# Nanobody swaps against an IraD/Gp25-like protein

The target is an IraD/Gp25-like domain-containing protein from Novispirillaceae.

Target sequence: MAGMDASTGLLLGGVAHIRQSVTDILMTPLGSLLWRPDYGSLIPGALDRPMTPDFVSWVAHEAAIRLRRWEDRWTLRRSVPLVSRQGQLVLTLEGTLTDTGQLYVFDVQVKA

Starting nanobody, numbered sequentially along the chain: EVQLVESGGGLVQAGGSLRLSCVASGIDLSNNGLAWYRQPPGNERDWVATIVDDFTVYADSVKGRFTVSRDNAKNTLYLQMNSLEPEDTATYYCWDYDNDIWGQGTLVTVSS

Computed backbone of the complex, before any changes:
Amino acid sequence: MAGMDASTGLLLGGVAHIRQSVTDILMTPLGSLLWRPDYGSLIPGALDRPMTPDFVSWVAHEAAIRLRRWEDRWTLRRSVPLVSRQGQLVLTLEGTLTDTGQLYVFDVQVKA
Amino acid sequence: EVQLVESGGGLVQAGGSLRLSCVASGIDLSNNGLAWYRQPPGNERDWVATIVDDFTVYADSVKGRFTVSRDNAKNTLYLQMNSLEPEDTATYYCWDYDNDIWGQGTLVTVSS
């Protein structure tokens, strides 16, 4: 069953799809999709604001509420913002896969 | 009829405490993502605090002074506000972002 090492391939494919979905949700400006104006987040429209601790915490809030609405295959349990010296903002998103309960962690760069 | 009703606002002197409640009818809050916002006199509604399951996050301006919690048996979201300052004067709103429902607000006035 070499072509059916599907448990690893399926899991990797499923996780890759979830990663893409999470990134799309956070980086799609709310209201930009005419057929789904409630899809996305307020994060892209807010990136001109100063990188204060209050803004960084708000980004974690916004990510949590938008991911809960649109991605049900993976449940966010913790988000950890990281701000670089160059002003980049990355969210480390820790959560569990709904189908397996396994912890899966990935990063989304929300500000370059 | 689906409603969120905030209560517990009022006039309080600086340094005092208040506990706001948000009671839901027509919907069950127990598994929903919930948040508090406030609108100071002067117009913009600002995010205050969020609770999703056990995940909580606070605006930096209220961190350490405010605590969000919920009581699923009473279908109620709470905001405990300690060490109040005149800058906390605002109308406070609860939001169920899974259903996109806002309460009518409760006014908090903090005098010096």
């Amino acid at each position: 069953m070499a072509g059916m090492d599907a448990s690893t391939g399926l899991l990797l494919g499923g996780v890759a799809h979830i990663r893409q979905s999470v990134t799309d949700i956070l980086m799609t400006p709310l209201g930009s999709l005419l057929w789904r104006p409630d899809y996305g987040s307020l994060i892209p429209g807010a990136l001109d604001r100063p990188m204060t601790p209050d803004f960084v915490s708000w980004v974690a809030h916004e990510a949590a509420i938008r991911l809960r609405r649109w991605e049900d295959r993976w449940t966010l349990r913790r988000s950890v913002p990281l701000v670089s010296r160059q002003g980049q903002l990355v969210l480390t998103l820790e959560g569990t896969l709904t189908d397996t309960g396994q912890l899966y962690v990935f990063d989304v760069q929300v500000k370059a | 009829e689906v409603q969120l009703v905030e209560s517990g606002g009022g006039l309080v002197q600086a340094g005092g405490s208040l506990r706001l409640s948000c009671v839901a009818s027509g919907i069950d809050l127990s598994n929903n993502g919930l948040a508090w916002y406030r609108q100071p006199p002067g117009n913009e509604r600002d995010w205050v605090a969020t609770i999703v399951d056990d995940f909580t996050v606070y605006a930096d301006s209220v961190k350490g002074r405010f605590t969000v919690s919920r009581d699923n048996a009473k279908n109620t979201l709470y905001l405990q506000m300690n060490s109040l300052e005149p800058e906390d004067t605002a109308t406070y709103y609860c939001w169920d972002y899974d259903n996109d429902i806002w309460g009518q607000g409760t006014l908090v006035t903090v005098s010096s």

All structures and binding outcomes here are computed, and none has been measured.

## Phe55 to Trp, Tyr97 to Arg

These swaps, in CDR2 and CDR3 respectively, weaken predicted binding. In the starting design, Phe55 rests against target Ala64 and Arg78, while Tyr97 covers target Ile65. The mutant cannot be placed reliably, so its contacts are unknown.

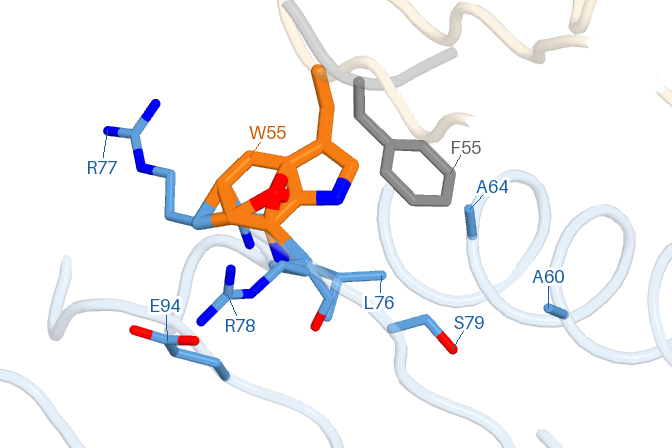
Phe55 to Trp, with the old side chain gray, the new one orange, and target residues including Ala64 and Arg78 blue. Here and below, any dashes link polar atoms that lie close in one sampled model; the discussion ignores those that don't recur across predictions.

## Gly33 to Asp, Phe55 to Trp

Paired with a CDR1 swap, Trp55 again underperforms in silico. Gly33 only grazes target Arg68, and no dependable pose shows whether aspartate pairs with that charge. Tryptophan may be too bulky, but neither mutant isolates it.

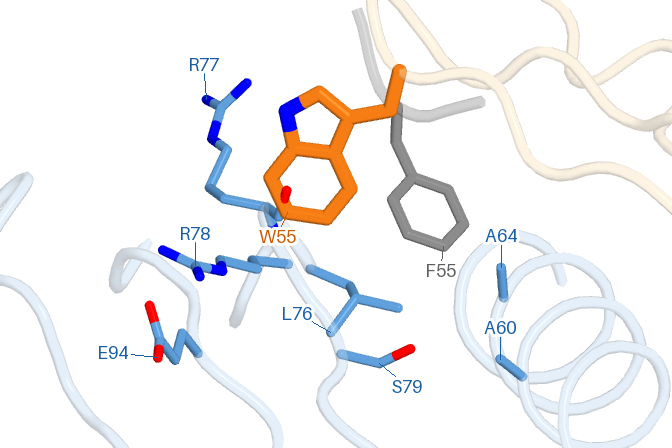
Phe55 to Trp, overlaid on the earlier pose near target Ala64 and Arg78.

## Thr50 to Phe

Predicted affinity falls with this CDR2 swap. Thr50 lies against target His61 and hydrogen-bonds to it. The new pose is uncertain, but phenylalanine lacks the hydroxyl and may crowd the target helix.

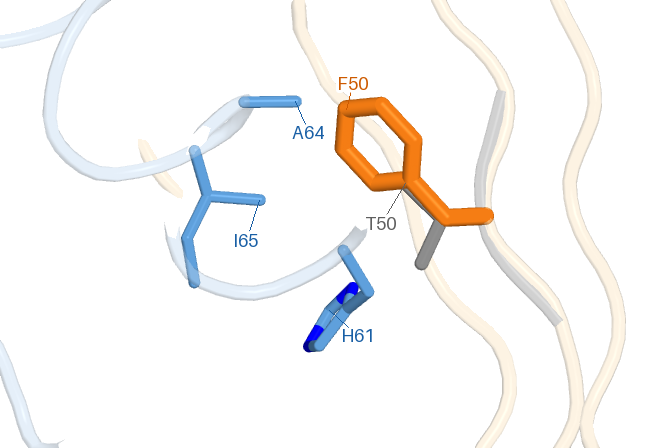
Thr50 to Phe, overlaid on the earlier pose near target His61, Ala64 and Ile65.

## Phe55 to Gln, Asp98 to Ile

This pair is predicted to diminish binding. It removes both the ring beside target Ala64 and the CDR3 charge that forms a salt bridge with target Arg68. Either loss could matter, and the new contacts are unresolved.

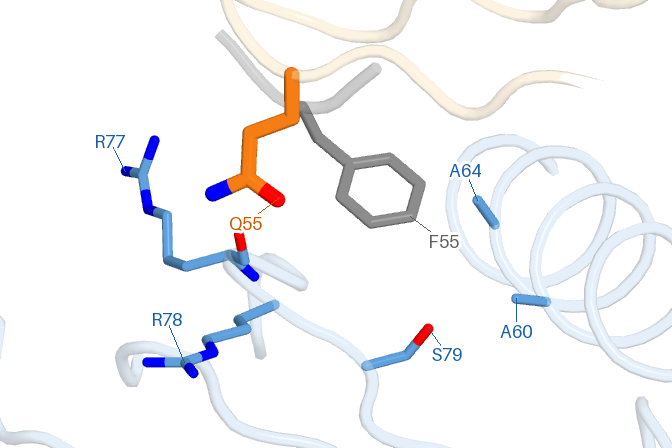
Phe55 to Gln, overlaid on the earlier pose near target Ala64 and Arg78.

## Asp53 to Leu, Tyr97 to Arg

The mutant underperforms in silico. Asp53 in CDR2 sits just within reach of target Arg68 and Arg77, and Tyr97 meets target Ile65. Removing an acid and adding a base may suit this arginine-rich surface poorly, though no reliable pose confirms it.

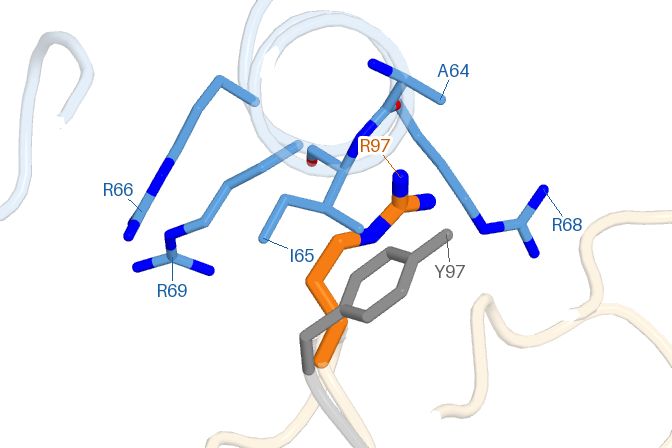
Tyr97 to Arg, overlaid on the earlier pose near target Ile65, Arg66 and Arg69.

## Phe55 to Val

Predicted binding is weaker with this single swap. The mutant's placement is uncertain, but valine probably cannot span target Ala64 and Arg78 as the ring does. Hydrophobicity alone seems insufficient.

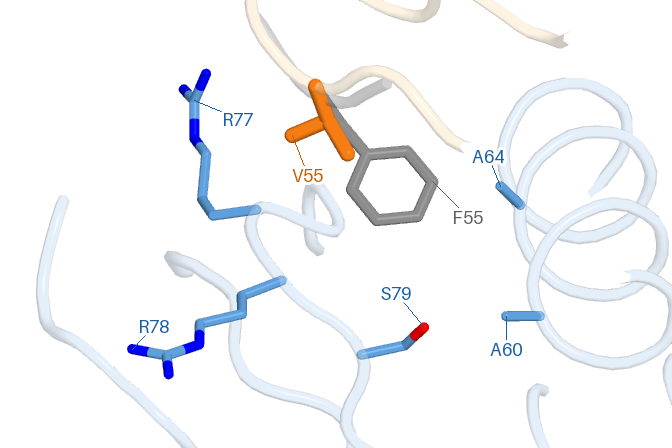
Phe55 to Val, overlaid on the earlier pose near target Ala64 and Arg78.

## Asn32 to Ser, Leu34 to Thr

Predicted affinity rises sharply with these CDR1 swaps, and the mutant replaces the start as the best design so far. Position 32 only brushes target Arg68 before and after, and position 34 makes no lasting target contact.

Elsewhere, Val52 gains contact with target Ala64 and Ile65, and Asp53 with target Thr75, while Asp98 loses its salt bridge to target Arg68. The smaller side chains may let CDR2 settle closer, but neither swap can be credited alone.

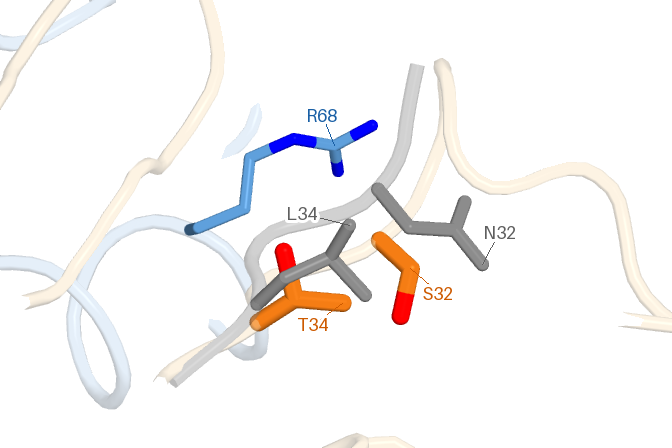
Asn32 to Ser and Leu34 to Thr, with target Arg68.

## Val52 to Ile, Phe55 to Tyr

This CDR2 pair underperforms the new best design in silico. Ile52 keeps valine's partners, target Ala64, Ile65 and Arg68. Tyr55 hydrogen-bonds to target Ser79 but gives up phenylalanine's contact with target Leu76.

Binder Ser61 gains hydrogen bonds to target Asp54, yet the salt bridge from binder Asp54 to target Arg77 disappears, as does packing against target Thr75 and Ser57. The added bulk may displace the loop.

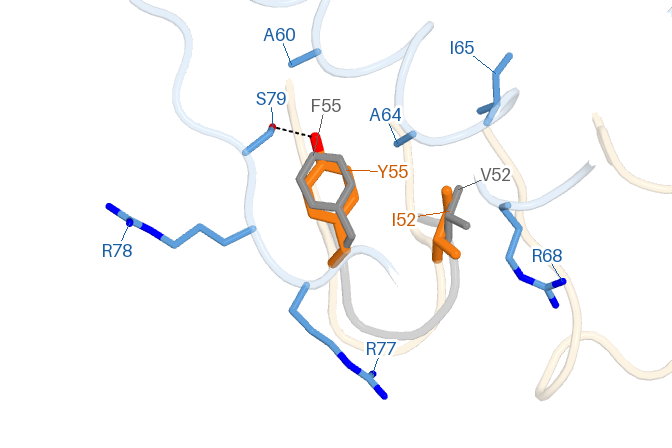
Val52 to Ile and Phe55 to Tyr, near target Ala64, Ile65 and Ser79.

## Phe55 to Tyr, Val57 to Leu

Together these CDR2 swaps weaken predicted binding. Tyr55 again hydrogen-bonds to target Ser79, while Leu57 keeps target Ala60 and His61 but loses target Ser57. The Ser61 bonds reappear, but the contact with target Thr75, the bridge to target Arg77 and Tyr97's hydrogen bond to target Arg66 are lost. The new bonds apparently do not repay those losses.

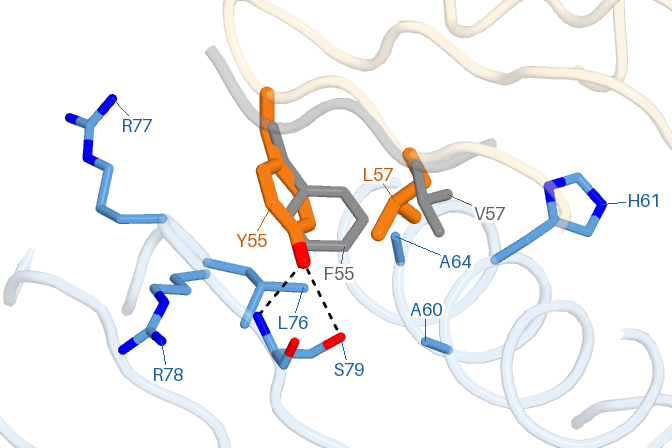
Phe55 to Tyr and Val57 to Leu, near target Ala60, His61 and Ser79.

## Asp54 to Glu

Predicted affinity is essentially unchanged, and this CDR2 swap is not kept. Binder Asp54 forms a salt bridge with target Arg77, whereas the longer glutamate hardly reaches it. Nearby negative charge may be enough, or the bridge may contribute little.

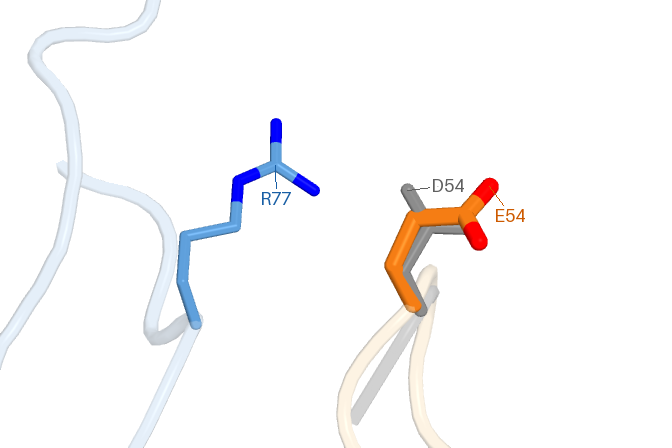
Binder Asp54 to Glu, with target Arg77.

## Asp54 to Gly, Tyr97 to Lys

Predicted affinity falls steeply. Glycine removes the acid facing target Arg77. Lysine replaces a ring that lies along target Ile65, Arg66 and Arg69 and hydrogen-bonds to that Arg66. Charge repulsion and lost packing are plausible causes, but the mutant has no trustworthy pose.

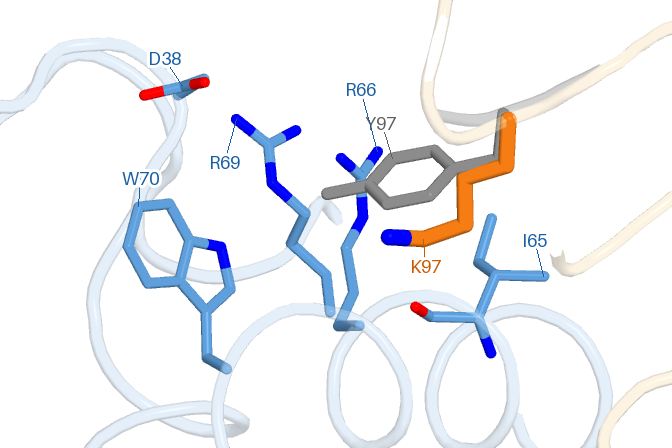
Tyr97 to Lys, overlaid on the earlier pose near target Ile65, Arg66 and Arg69.

## Asn31 to Glu, Thr50 to Gln

These swaps are predicted to diminish binding greatly. Asn31 in CDR1 bonds to target Arg68 through its backbone, which glutamate could in principle preserve. Glutamine may be too long for threonine's place against target His61, though the pose is unresolved and the swaps are not separated.

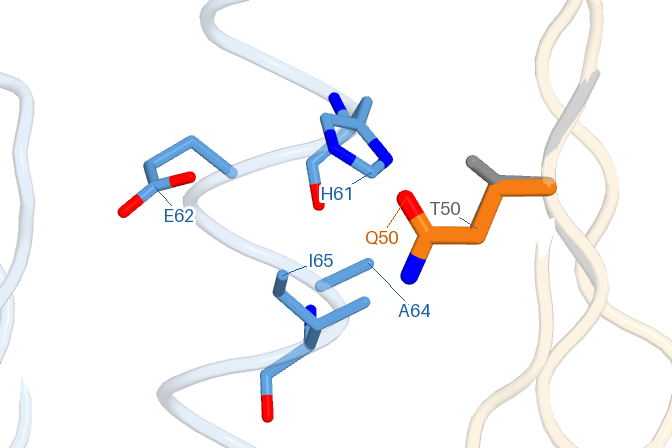
Thr50 to Gln, overlaid on the earlier pose near target His61 and Ile65.

## Tyr58 to Glu

This CDR2 mutant far outperforms the best design so far in silico, and Glu58 is carried forward with Ser32 and Thr34. Both tyrosine and glutamate only skim target Ser57, so direct contact does not explain the gain. Framework Ser61 acquires backbone and side-chain hydrogen bonds to target Asp54. These also arose in both Tyr55 mutants, but here no other contacts are lost, which may be the difference.

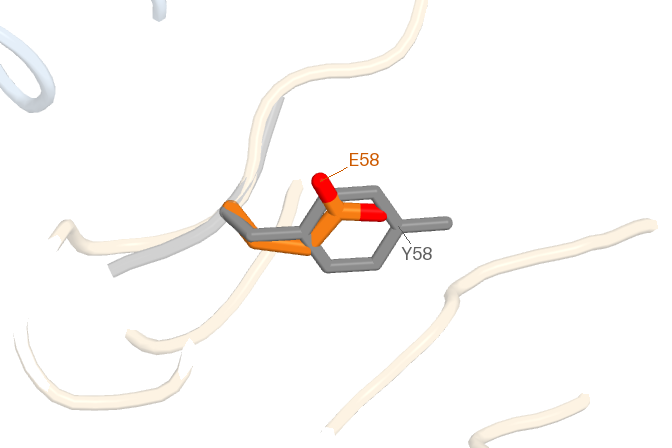
Tyr58 to Glu, with no target residue close enough to be drawn.

## Asn31 to Lys, Val52 to Ala

Predicted binding is much weaker than for the Glu58 design. Lys31 retains the backbone bond to target Arg68, but Ala52 scarcely reaches that residue and abandons valine's contacts with target Ala64 and Ile65. Tyr97 also lets go of target Arg66, although Asp98 regains its salt bridge. A hydrophobic gap is a likely cost, and the added positive charge may contribute.

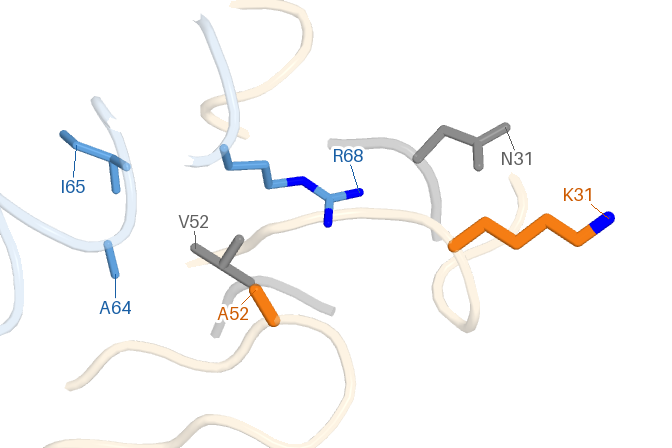
Asn31 to Lys and Val52 to Ala, with target Ala64, Ile65 and Arg68.

## Ser32 to Asn, Thr34 to Lys

The mutant underperforms by a wide margin in silico. Asn32 loses serine's faint contact with target Arg68, and Lys34, like threonine, only grazes target Ile65. Asp53 separates from target Thr75. These small changes explain little, but fit the idea that larger residues here disturb CDR2 indirectly.

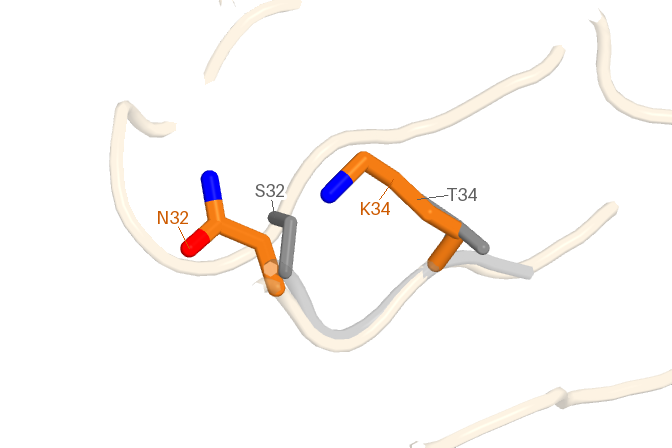
Ser32 to Asn and Thr34 to Lys, with no target residue close enough to be drawn.

## Val57 to Tyr

Predicted affinity falls markedly. Valine fits against target Ser57, Ala60 and His61, while tyrosine trades the first of these for target Ala64. Despite some new contacts elsewhere, Val52 loses target Ala64, Asp53 loses target Thr75, and binder Asp54 loses its bridge to target Arg77. The large ring appears to push its neighbors out of place.

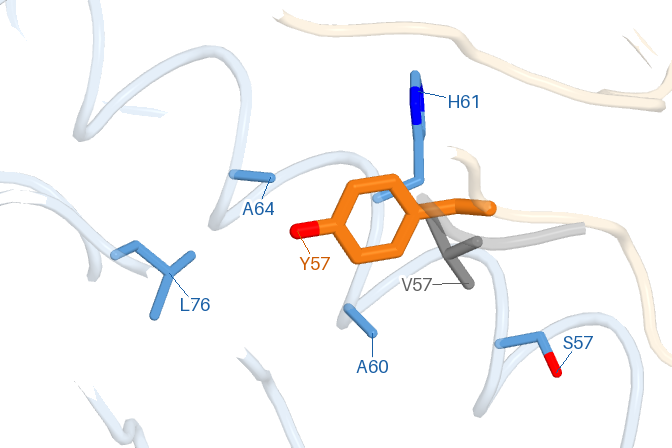
Val57 to Tyr, near target Ser57, Ala60, His61 and Ala64.

## The resulting design and what the predictions favor

The overall best design carries Asn32 to Ser, Leu34 to Thr and Tyr58 to Glu. Its predicted binding is far stronger than the start's, and its interface is modelled with confidence.

Final sequence: EVQLVESGGGLVQAGGSLRLSCVASGIDLSNSGTAWYRQPPGNERDWVATIVDDFTVEADSVKGRFTVSRDNAKNTLYLQMNSLEPEDTATYYCWDYDNDIWGQGTLVTVSS

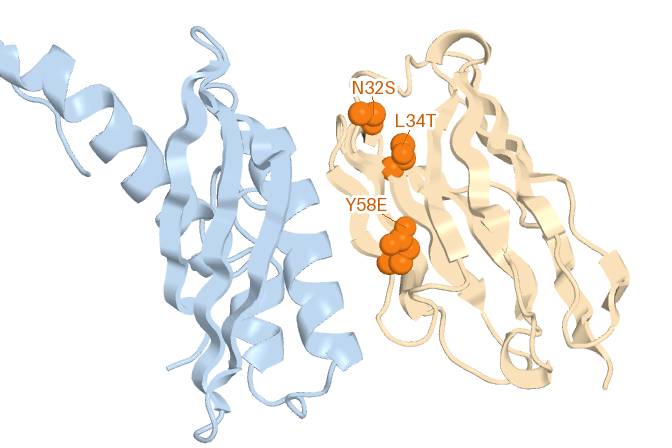
The final complex, with the target pale blue, the binder pale orange and the side chains that differ from the start as orange spheres.

The predictions favor a close fit along the target helix that carries His61, Ala64 and Ile65. Binder Tyr37, Trp47 and Thr50 hydrogen-bond to target His61, with a short hydroxyl side chain preferred at 50. Valines at 52 and 57 supply compact hydrophobic contact. Among the aromatic residues, Phe55 spans the helix and the neighboring target strand, while Trp95 and Tyr97 cover target Ile65.

Around this core, acidic and polar groups are favored. Binder Asp53 and Asp54 pair with target Arg68 and Arg77 respectively, the Asn31 backbone bonds to target Arg68, and Ser61 bonds to target Asp54. Small polar residues at binder positions 32 and 34, taken together, and glutamate at 58 are favored despite little direct contact.

The predictions argue against enlarging binder positions 50 or 57, shrinking Phe55, or gaining a hydrogen bond at the expense of existing packing. Added lysine or arginine also looks unfavorable near this arginine-rich surface, although each such swap came with a second change.